Engineer: The target is the Olee1-like protein of Betula pendula: ESRFFVEGKVYCDNCRTQFVTKLSTYMKGAKVSLECRNREGGTLIYSSDSETDKSGTYRIPVDGDHEEEICEIALKKSSDPDCSEVSKDPFLKKSARISLTKNNGISTPVRLANPLGFMKKKPLPECAKALRELGMNPDDVIQ

The starting antibody Fv is: VH: QITLKESGPTLVKPTQTLTLTCTVSGFSLTDYPFHWIRQPPGKALEWLGVIFTKDRKIYNAAFMSRLTITKDNSKNQVVLTMNNMDPVDTATYYCAREGDDWQGVAYWGQGTLVTVSS VL: DIQMTQSPSSLSASVGDRVTITCKASQDVLFFVAWYQQKPGKAPKLLIYDGYYRATGVPDRFSGSGYGTDFTFTISSLQPEDIATYFCQQYLYYPLTFGQGTKLEIK

In silico complex, binder last:
């Protein structure tokens, strides 16, 4: 019988980049859901909700092997109304996937999810400088 | 079958502009981010930049003033342009594609050695 | 920029030995570390991603572990074909940065 633990972080995406920067802040109390859907029709097979702790970390116990399903972490509700927009970027949706099977070469039951971020409505004023320093045009943030 | 292949000059004089082309096949160029990475002889890999699916770009700040990465979707090509070449820029240049779901840099071209000298 | 520091810089071991290489990030990179093998004159080959997943087609003798700043790459039973330079790389923060490498030789 397979038992997994999905762990991940939720951050406030202060610069609307959809990747972690030095201006990102981890969010306590953010709600997420693990959702596993069958590959053929996308029917929801398994769902489990969780909430981030003071470090911005959630941990979801998962029963069973889900090799035949596509499992993803979905952002459900921000704990900060000023940082609550969820990205529609299809590439980032792929990044939310988690492999929940013993047949993927991983022996530990812990499965680490990519950090996911709710976006600020507008980038912080500090973002323009921070983004230029890391090599990105500030005009290229998510609109 | 996924392939990436770098092409362009192998010898460039100081101050000239380098243009390298990465031709890809086996997947849609529009679906993946692409990286340029170089390796000076005997040294560590050095990341130059990435171009994302919707043409968002991030450059290594050390090169940003002279570096441009573009895509030509109709030709399945990613293009690196680097101005004002210097002998310290002598390196093997690689184009590369990320794996699915942020799986590191999974697919690499064979690389092309560019020598910058008088 | 996040510095990736590998230890050791070079290593000599016998066939069948367990080999361990470490990589330390100058800042917390969560699990966002990959390990590459590079043979002379060749492009790097991805072996491990996200700290511990094996890339497709990579033999079971290669493994990785770590979270935060301290990462370990292990070859459980060294084979003759494993002669190469091995690199770690972080990819949480831009710019992406690589370790200086560990040259592995067989006695």
């Amino acid at each position: 019988e397979s038992r997994f633990f999905v762990e991940g972080k939720v951050y406030c995406d202060n610069c609307r980049t959809q990747f972690v920067t030095k201006l990102s802040t981890y969010m306590k109390g953010a709600k997420v859901s693990l959702e596993c859907r069958n590959r053929e029709g996308g029917t929801l097979i398994y769902s489990s909700d969780s909430e981030t702790d003071k470090s911005g970390t959630y941990r979801i116990p998962v029963d069973g092997d889900h090799e035949e399903e596509i499992c993803e972490i979905a952002l459900k509700k921000s704990s900060d109304p000023d940082c609550s927009e969820v990205s529609k970027d299809p590439f980032l949706k792929k990044s939310a996937r988690i492999s929940l099977t013993k047949n993927n070469g991983i022996s530990t039951p812990v499965r680490l999810a990519n950090p996911l971020g709710f976006m600020k409505k507008k980038p912080l004023p500090e973002c323009a400088k921070a983004l230029r320093e890391l090599g990105m045009n500030p005009d290229d943030v998510i609109q | 079958q996924i392939t990436l292949k770098e092409s362009g000059p192998t010898l460039v004089k100081p101050t000239q502009t380098l243009t390298l082309t990465c031709t890809v096949s086996g997947f849609s160029l529009t679906d993946y981010p692409f990286h340029w990475i170089r390796q000076p002889p005997g040294k560590a890999l050095e990341w130059l930049g990435v171009i994302f699916t919707k043409d968002r770009k991030i450059y290594n700040a050390a090169f940003m003033s002279r570096l441009t990465i573009t895509k030509d979707n109709s030709k399945n090509q990613v293009v690196l342009t680097m101005n004002n070449m210097d002998p310290v820029d002598t390196a093997t240049y690689y184009c590369a594609r990320e794996g699915d779901d942020w799986q590191g840099v999974a697919y690499w071209g064979q690389g092309t050695l560019v020598t910058v000298s008088s | 920029d996040i510095q990736m520091t590998q230890s050791p810089s070079s290593l000599s071991a016998s066939v069948g030995d367990r080999v361990t290489i470490t990589c330390k990030a100058s800042q917390d990179v969560l699990f966002f570390v990959a390990w590459y093998q590079q043979k002379p004159g060749k492009a790097p080959k991805l072996l491990i991603y996200d700290g511990y997943y094996r890339a497709t087609g990579v033999p079971d003798r290669f493994s990785g572990s770590g979270y935060g700043t301290d990462f370990t790459f292990t070859i459980s039973s060294l084979q003759p074909e494993d002669i190469a330079t091995y690199f770690c790389q972080q990819y949480l923060y831009y710019p992406l940065t690589f370790g200086q490498g560990t040259k592995l030789e067989i006695k």

Analyst: All structures and binding effects here are model predictions, so experiments might show something different.

Engineer: Numbering each chain sequentially, is complex formation favoured or disfavoured by light-chain L30->I, Y52->P and Y93->F?

Analyst: Strongly disfavoured, in the prediction, so the start remains the baseline. Light-chain Y52 rests against target T108 and L112 and hydrogen-bonds to the V110 backbone, whereas proline reaches only I106. Light-chain residue 30 moves from target K9 to P115, while F93 keeps the tyrosine's contacts. Proline may distort its loop, but no single swap can be blamed.

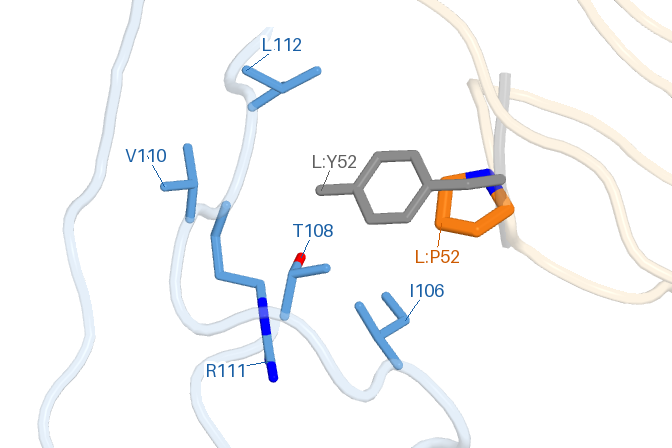
Light-chain Y52->P, with the old side chain gray, the new one orange, and target I106, T108, V110, R111 and L112 blue. Dashes in these pictures mark polar contacts in a single prediction; some don't hold up in repeat predictions, and the text doesn't count them.

Engineer: Are heavy-chain K54->G and K57->L with light-chain Y93->F expected to enhance or reduce affinity?

Analyst: Expected to enhance it slightly, and this becomes the baseline. Light-chain F93 lies against target V20 and T21 just as tyrosine does, so the hydroxyl looks dispensable. Before and after, heavy-chain residue 54 has no stable contact and 57 only grazes the target. The contacts don't explain the gain.

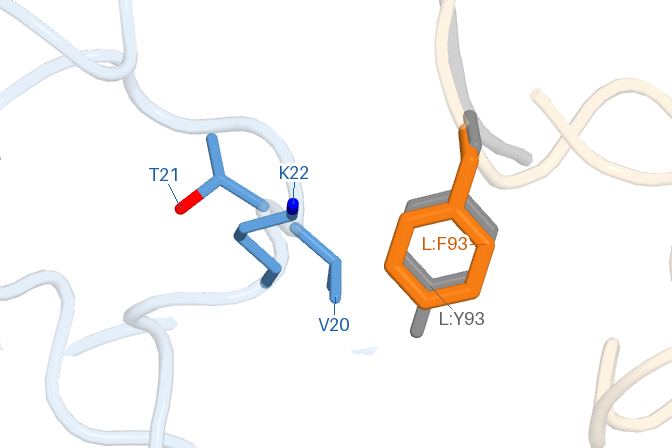
Light-chain Y93->F beside target V20, T21 and K22.

Engineer: Would light-chain L30->G, Y53->N and F93->Y strengthen the grip?

Analyst: No, the predicted grip is far weaker, and the baseline stays. Glycine gives up target K9 and P115, asparagine loses I106, and tyrosine holds V20 but not T21. The binder shifts, and light-chain F31, F32 and L92 also lose contacts. Removing two sizeable side chains may leave the light chain poorly seated.

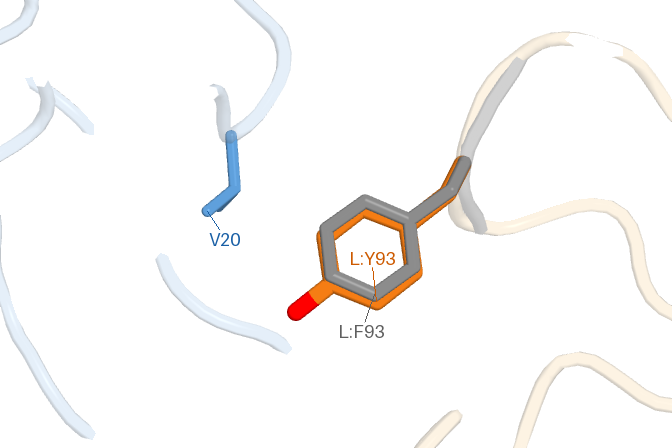
Light-chain F93->Y near target V20, with the old binder laid onto the new pose.

Engineer: Do heavy-chain L57->K and light-chain F31->H favour or disfavour the complex?

Analyst: Neither; predicted formation is essentially unaffected, so the swaps aren't kept. Heavy-chain residue 57 skims the target either way. Light-chain H31 retains target L112 and trades contact with A113 for a hydrogen bond to N114, suggesting that a polar ring can stand in for phenylalanine.

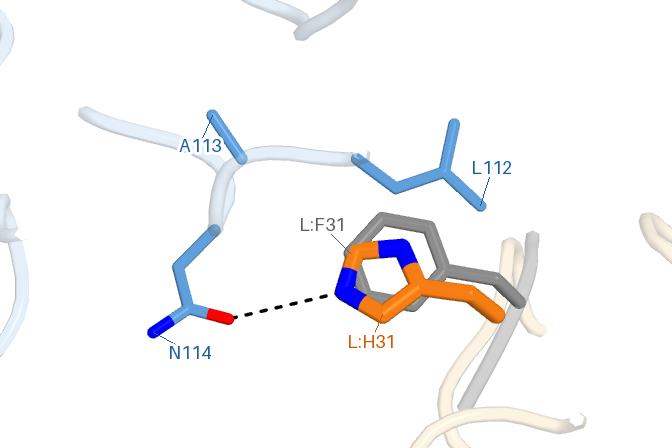
Light-chain F31->H beside target L112, A113 and N114.

Engineer: Should we expect heavy-chain I58->V and W102->S with light-chain L30->N to raise or lower affinity?

Analyst: They're expected to lower it, leaving the baseline unchanged. Heavy-chain V58 keeps target F19 and M136 but loses G135, and S102 gives up the tryptophan's contact with N114. Light-chain N30 keeps target K9 but loses P115. New contacts, including a salt bridge from heavy-chain D31 to target K94, apparently don't compensate.

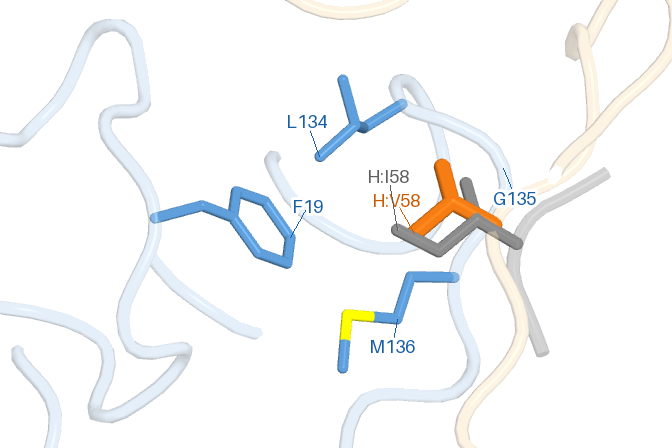
Heavy-chain I58->V among target F19, L134, G135 and M136.

Engineer: Would heavy-chain R56->S and W102->Y with light-chain R54->H tighten the hold?

Analyst: No, the modelled hold weakens greatly, and none is kept. Heavy-chain S56 loses arginine's hydrogen bond to the target T17 backbone and most of its contact with D140. Light-chain H54 loses a faint touch on target G105. Heavy-chain Y102 leaves target N114 for F91, K94 and S95, bonding to the F91 and S95 backbones. Losing heavy-chain R56 may outweigh those gains, though this variant doesn't isolate it.

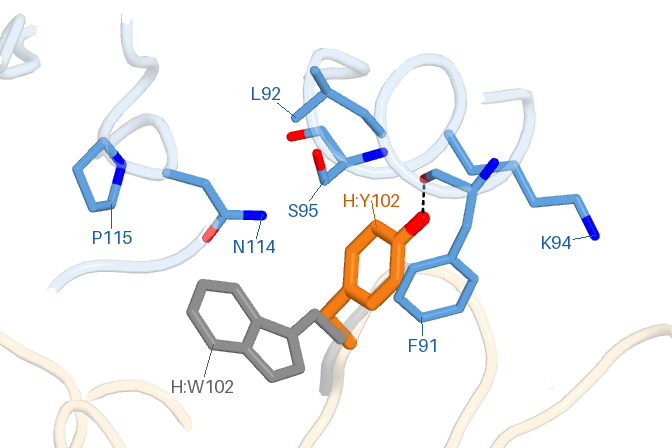
Heavy-chain W102->Y with target F91, K94, S95 and N114.

Engineer: Is complex formation favoured or disfavoured by light-chain Y52->V alone?

Analyst: Neither; the prediction hardly moves, and the baseline keeps tyrosine. Its ring covers target I106, T108 and L112, while valine makes no lasting contact. Those contacts seem to contribute little, or are offset as heavy-chain W102 picks up target L92.

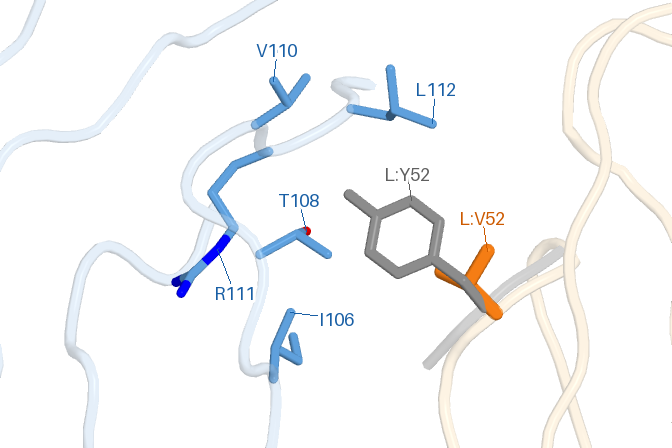
Light-chain Y52->V near target I106, T108, V110 and L112.

Engineer: Is heavy-chain W102->S with light-chain Y53->S expected to be affinity-enhancing or affinity-reducing?

Analyst: Expected to be slightly enhancing, so both join the baseline. Heavy-chain residue 102 lets go of target N114, while light-chain S53 still meets I106 despite its smaller size. Heavy-chain D101 now reaches target R97. Removing the neighbouring tryptophan might help these opposite charges approach, but either swap could be responsible.

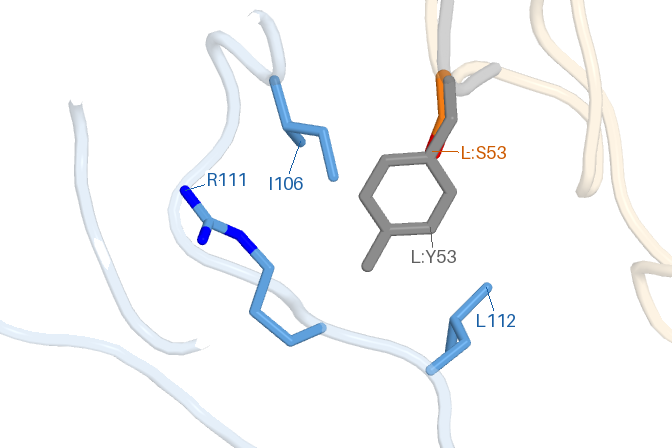
Light-chain Y53->S beside target I106, R111 and L112.

Engineer: Would heavy-chain D31->S and I58->V with light-chain Y52->S strengthen binding?

Analyst: No, predicted binding stays roughly where it was, as does the baseline. Heavy-chain residue 31 remains marginal, and V58 meets target F19 and M136 as isoleucine does. Light-chain S52 sheds the tyrosine's contacts with target I106 and L112 and its hydrogen bonds to the V110 and L112 backbones. Again that ring looks optional, although new heavy-chain contacts may compensate.

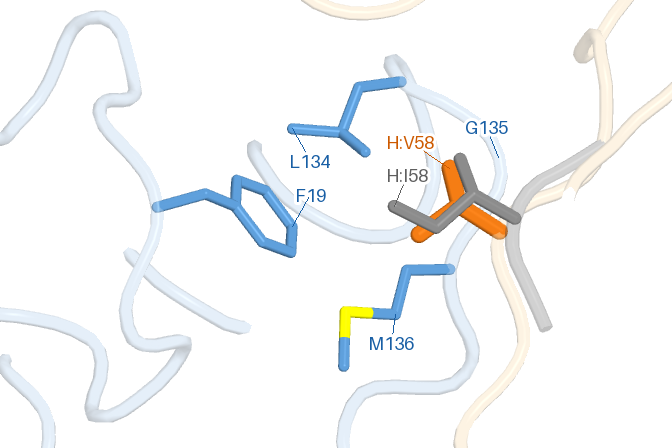
Heavy-chain I58->V beside target F19, L134, G135 and M136.

Engineer: Do heavy-chain D31->G, L57->Q and I58->F favour or disfavour association?

Analyst: They're predicted to disfavour it heavily, so the baseline stands. There, heavy-chain D31 and L57 only brush the target, while I58 sits against target F19 and M136. The variant can't be placed reliably, so its contacts are unknown. Phenylalanine may be too bulky where isoleucine and valine fit, but the other swaps could contribute.

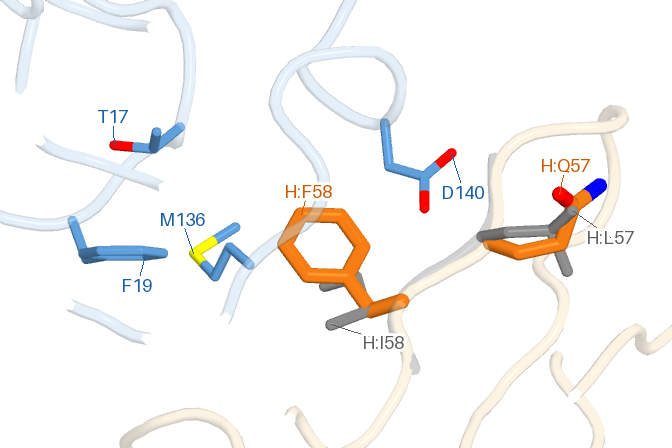
Heavy-chain I58->F and L57->Q near target T17, F19, M136 and D140, with the old binder laid onto the new pose.

Engineer: Are heavy-chain R56->G and Y59->N with light-chain S53->Y expected to enhance or reduce affinity?

Analyst: Expected to reduce it sharply, and all are dropped. In the baseline, heavy-chain R56 and Y59 hydrogen-bond to the target backbone at T17 and G135 respectively, and light-chain S53 touches I106. No trustworthy arrangement emerges for the variant. Losing heavy-chain R56 again accompanies a large setback, which is suggestive without being proof.

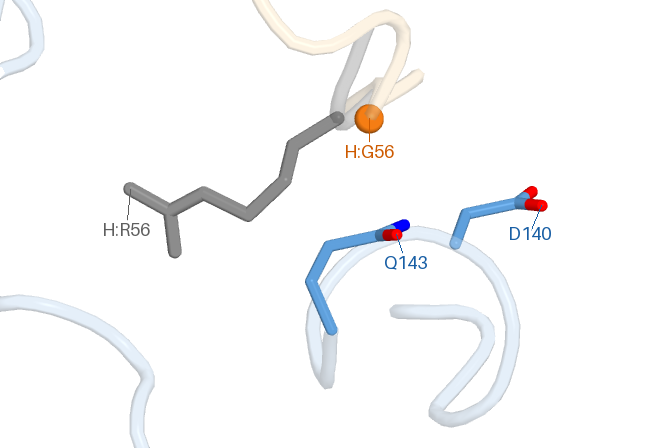
Heavy-chain R56->G near target D140 and Q143, with the old binder laid onto the new pose.

Engineer: Would heavy-chain T30->F and Y59->L give a firmer grip?

Analyst: No, the computed grip is about the same, and neither carries forward. Heavy-chain residue 30 finds no steady partner in either form. Heavy-chain L59 preserves the hydrogen bond to target G135, which runs backbone to backbone and so presumably doesn't need the ring.

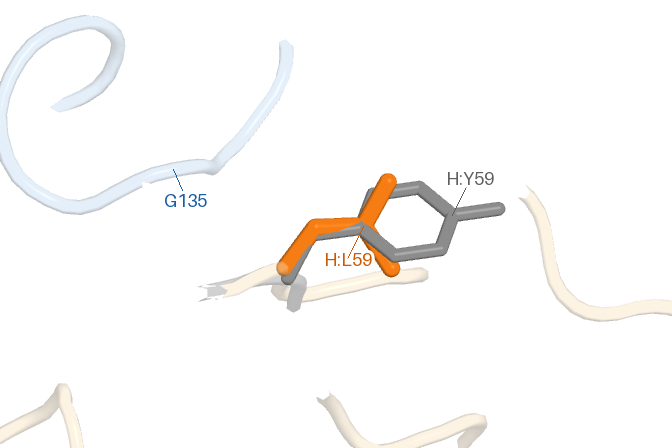
Heavy-chain Y59->L beside target G135.

Engineer: Is the complex favoured or disfavoured by light-chain L30->I on its own?

Analyst: Disfavoured in the prediction, so leucine stays. Both side chains lie against target K9, so the contacts don't explain the difference. Isoleucine branches closer to the backbone and may fit less comfortably. The earlier variants with isoleucine, glycine or asparagine here also fare worse, consistent with a preference for leucine's shape.

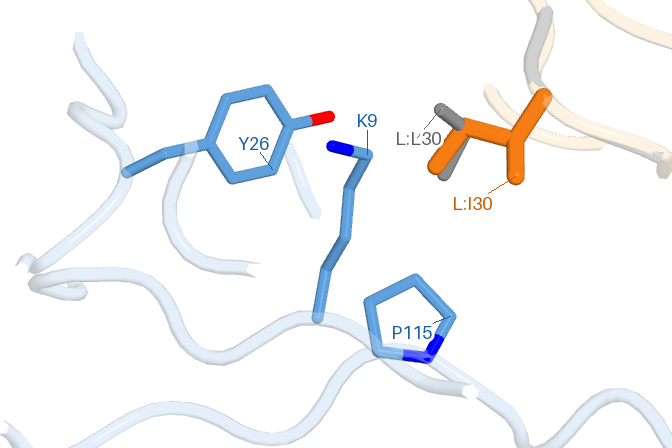
Light-chain L30->I among target K9, Y26 and P115.

Engineer: Is light-chain F31->L expected to raise or lower affinity?

Analyst: Expected to lower it greatly, so phenylalanine stays. Leucine keeps target L112 but loses A113, and the binder repositions. Heavy-chain I58 comes off target M136 and heavy-chain D101 off R97, despite new polar contacts elsewhere. Since the histidine variant holds up, a flat ring may matter more here than hydrophobicity.

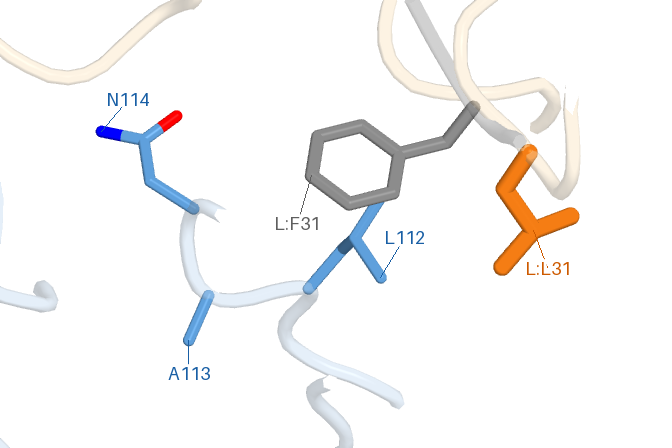
Light-chain F31->L beside target L112, A113 and N114.

Engineer: Would light-chain F32->L strengthen how the binder grips the target?

Analyst: Yes, it greatly strengthens predicted binding and enters the baseline. Phenylalanine contacts target N114 and P115, whereas leucine keeps only P115. Light-chain S53 leaves target I106, and heavy-chain T53 gains a hydrogen bond to the target F91 backbone. The smaller side chain may let the whole Fv settle better, since the local contacts alone don't explain the gain.

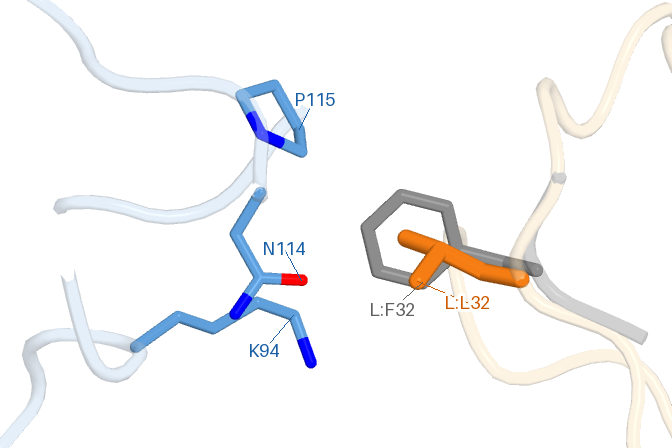
Light-chain F32->L near target K94, N114 and P115.

Engineer: Which design comes out best overall?

Analyst: That last variant, predicted to bind far better than the start. It carries heavy-chain K54->G, K57->L and W102->S, and light-chain F32->L, Y53->S and Y93->F.

Its sequence is: VH: QITLKESGPTLVKPTQTLTLTCTVSGFSLTDYPFHWIRQPPGKALEWLGVIFTGDRLIYNAAFMSRLTITKDNSKNQVVLTMNNMDPVDTATYYCAREGDDSQGVAYWGQGTLVTVSS VL: DIQMTQSPSSLSASVGDRVTITCKASQDVLFLVAWYQQKPGKAPKLLIYDGYSRATGVPDRFSGSGYGTDFTFTISSLQPEDIATYFCQQYLFYPLTFGQGTKLEIK

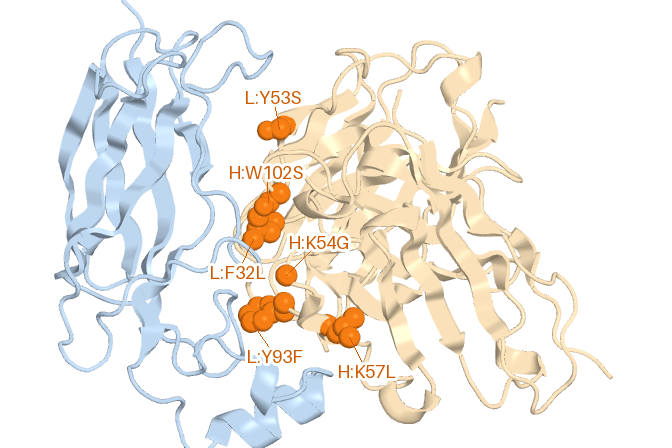
The final complex, target pale blue and binder pale orange, with side chains that differ from the start as orange spheres.

Engineer: What does this target want from a binder?

Analyst: The predictions favour precise shapes at light-chain 30 to 32: leucine against target K9 and P115, a flat ring against L112 and A113, then leucine rather than phenylalanine against P115. Single swaps support each preference.

A largely hydrophobic patch also carries the modelled interface. Light-chain L92, F93 and Y94 cover target F19, V20 and T21, and heavy-chain I58 meets F19, L134 and M136. Around it, heavy-chain T53 and Y59 hydrogen-bond to the target backbone, and heavy-chain D101 forms a salt bridge with target R97. Large aromatics appear unnecessary at light-chain 52 and 53 and heavy-chain 59 and 102.

The predictions argue most directly against isoleucine at light-chain 30 and leucine at light-chain 31. With less certainty, because those swaps come in combinations, they discourage proline at light-chain 52, phenylalanine at heavy-chain 58, and replacing heavy-chain R56 with a small residue.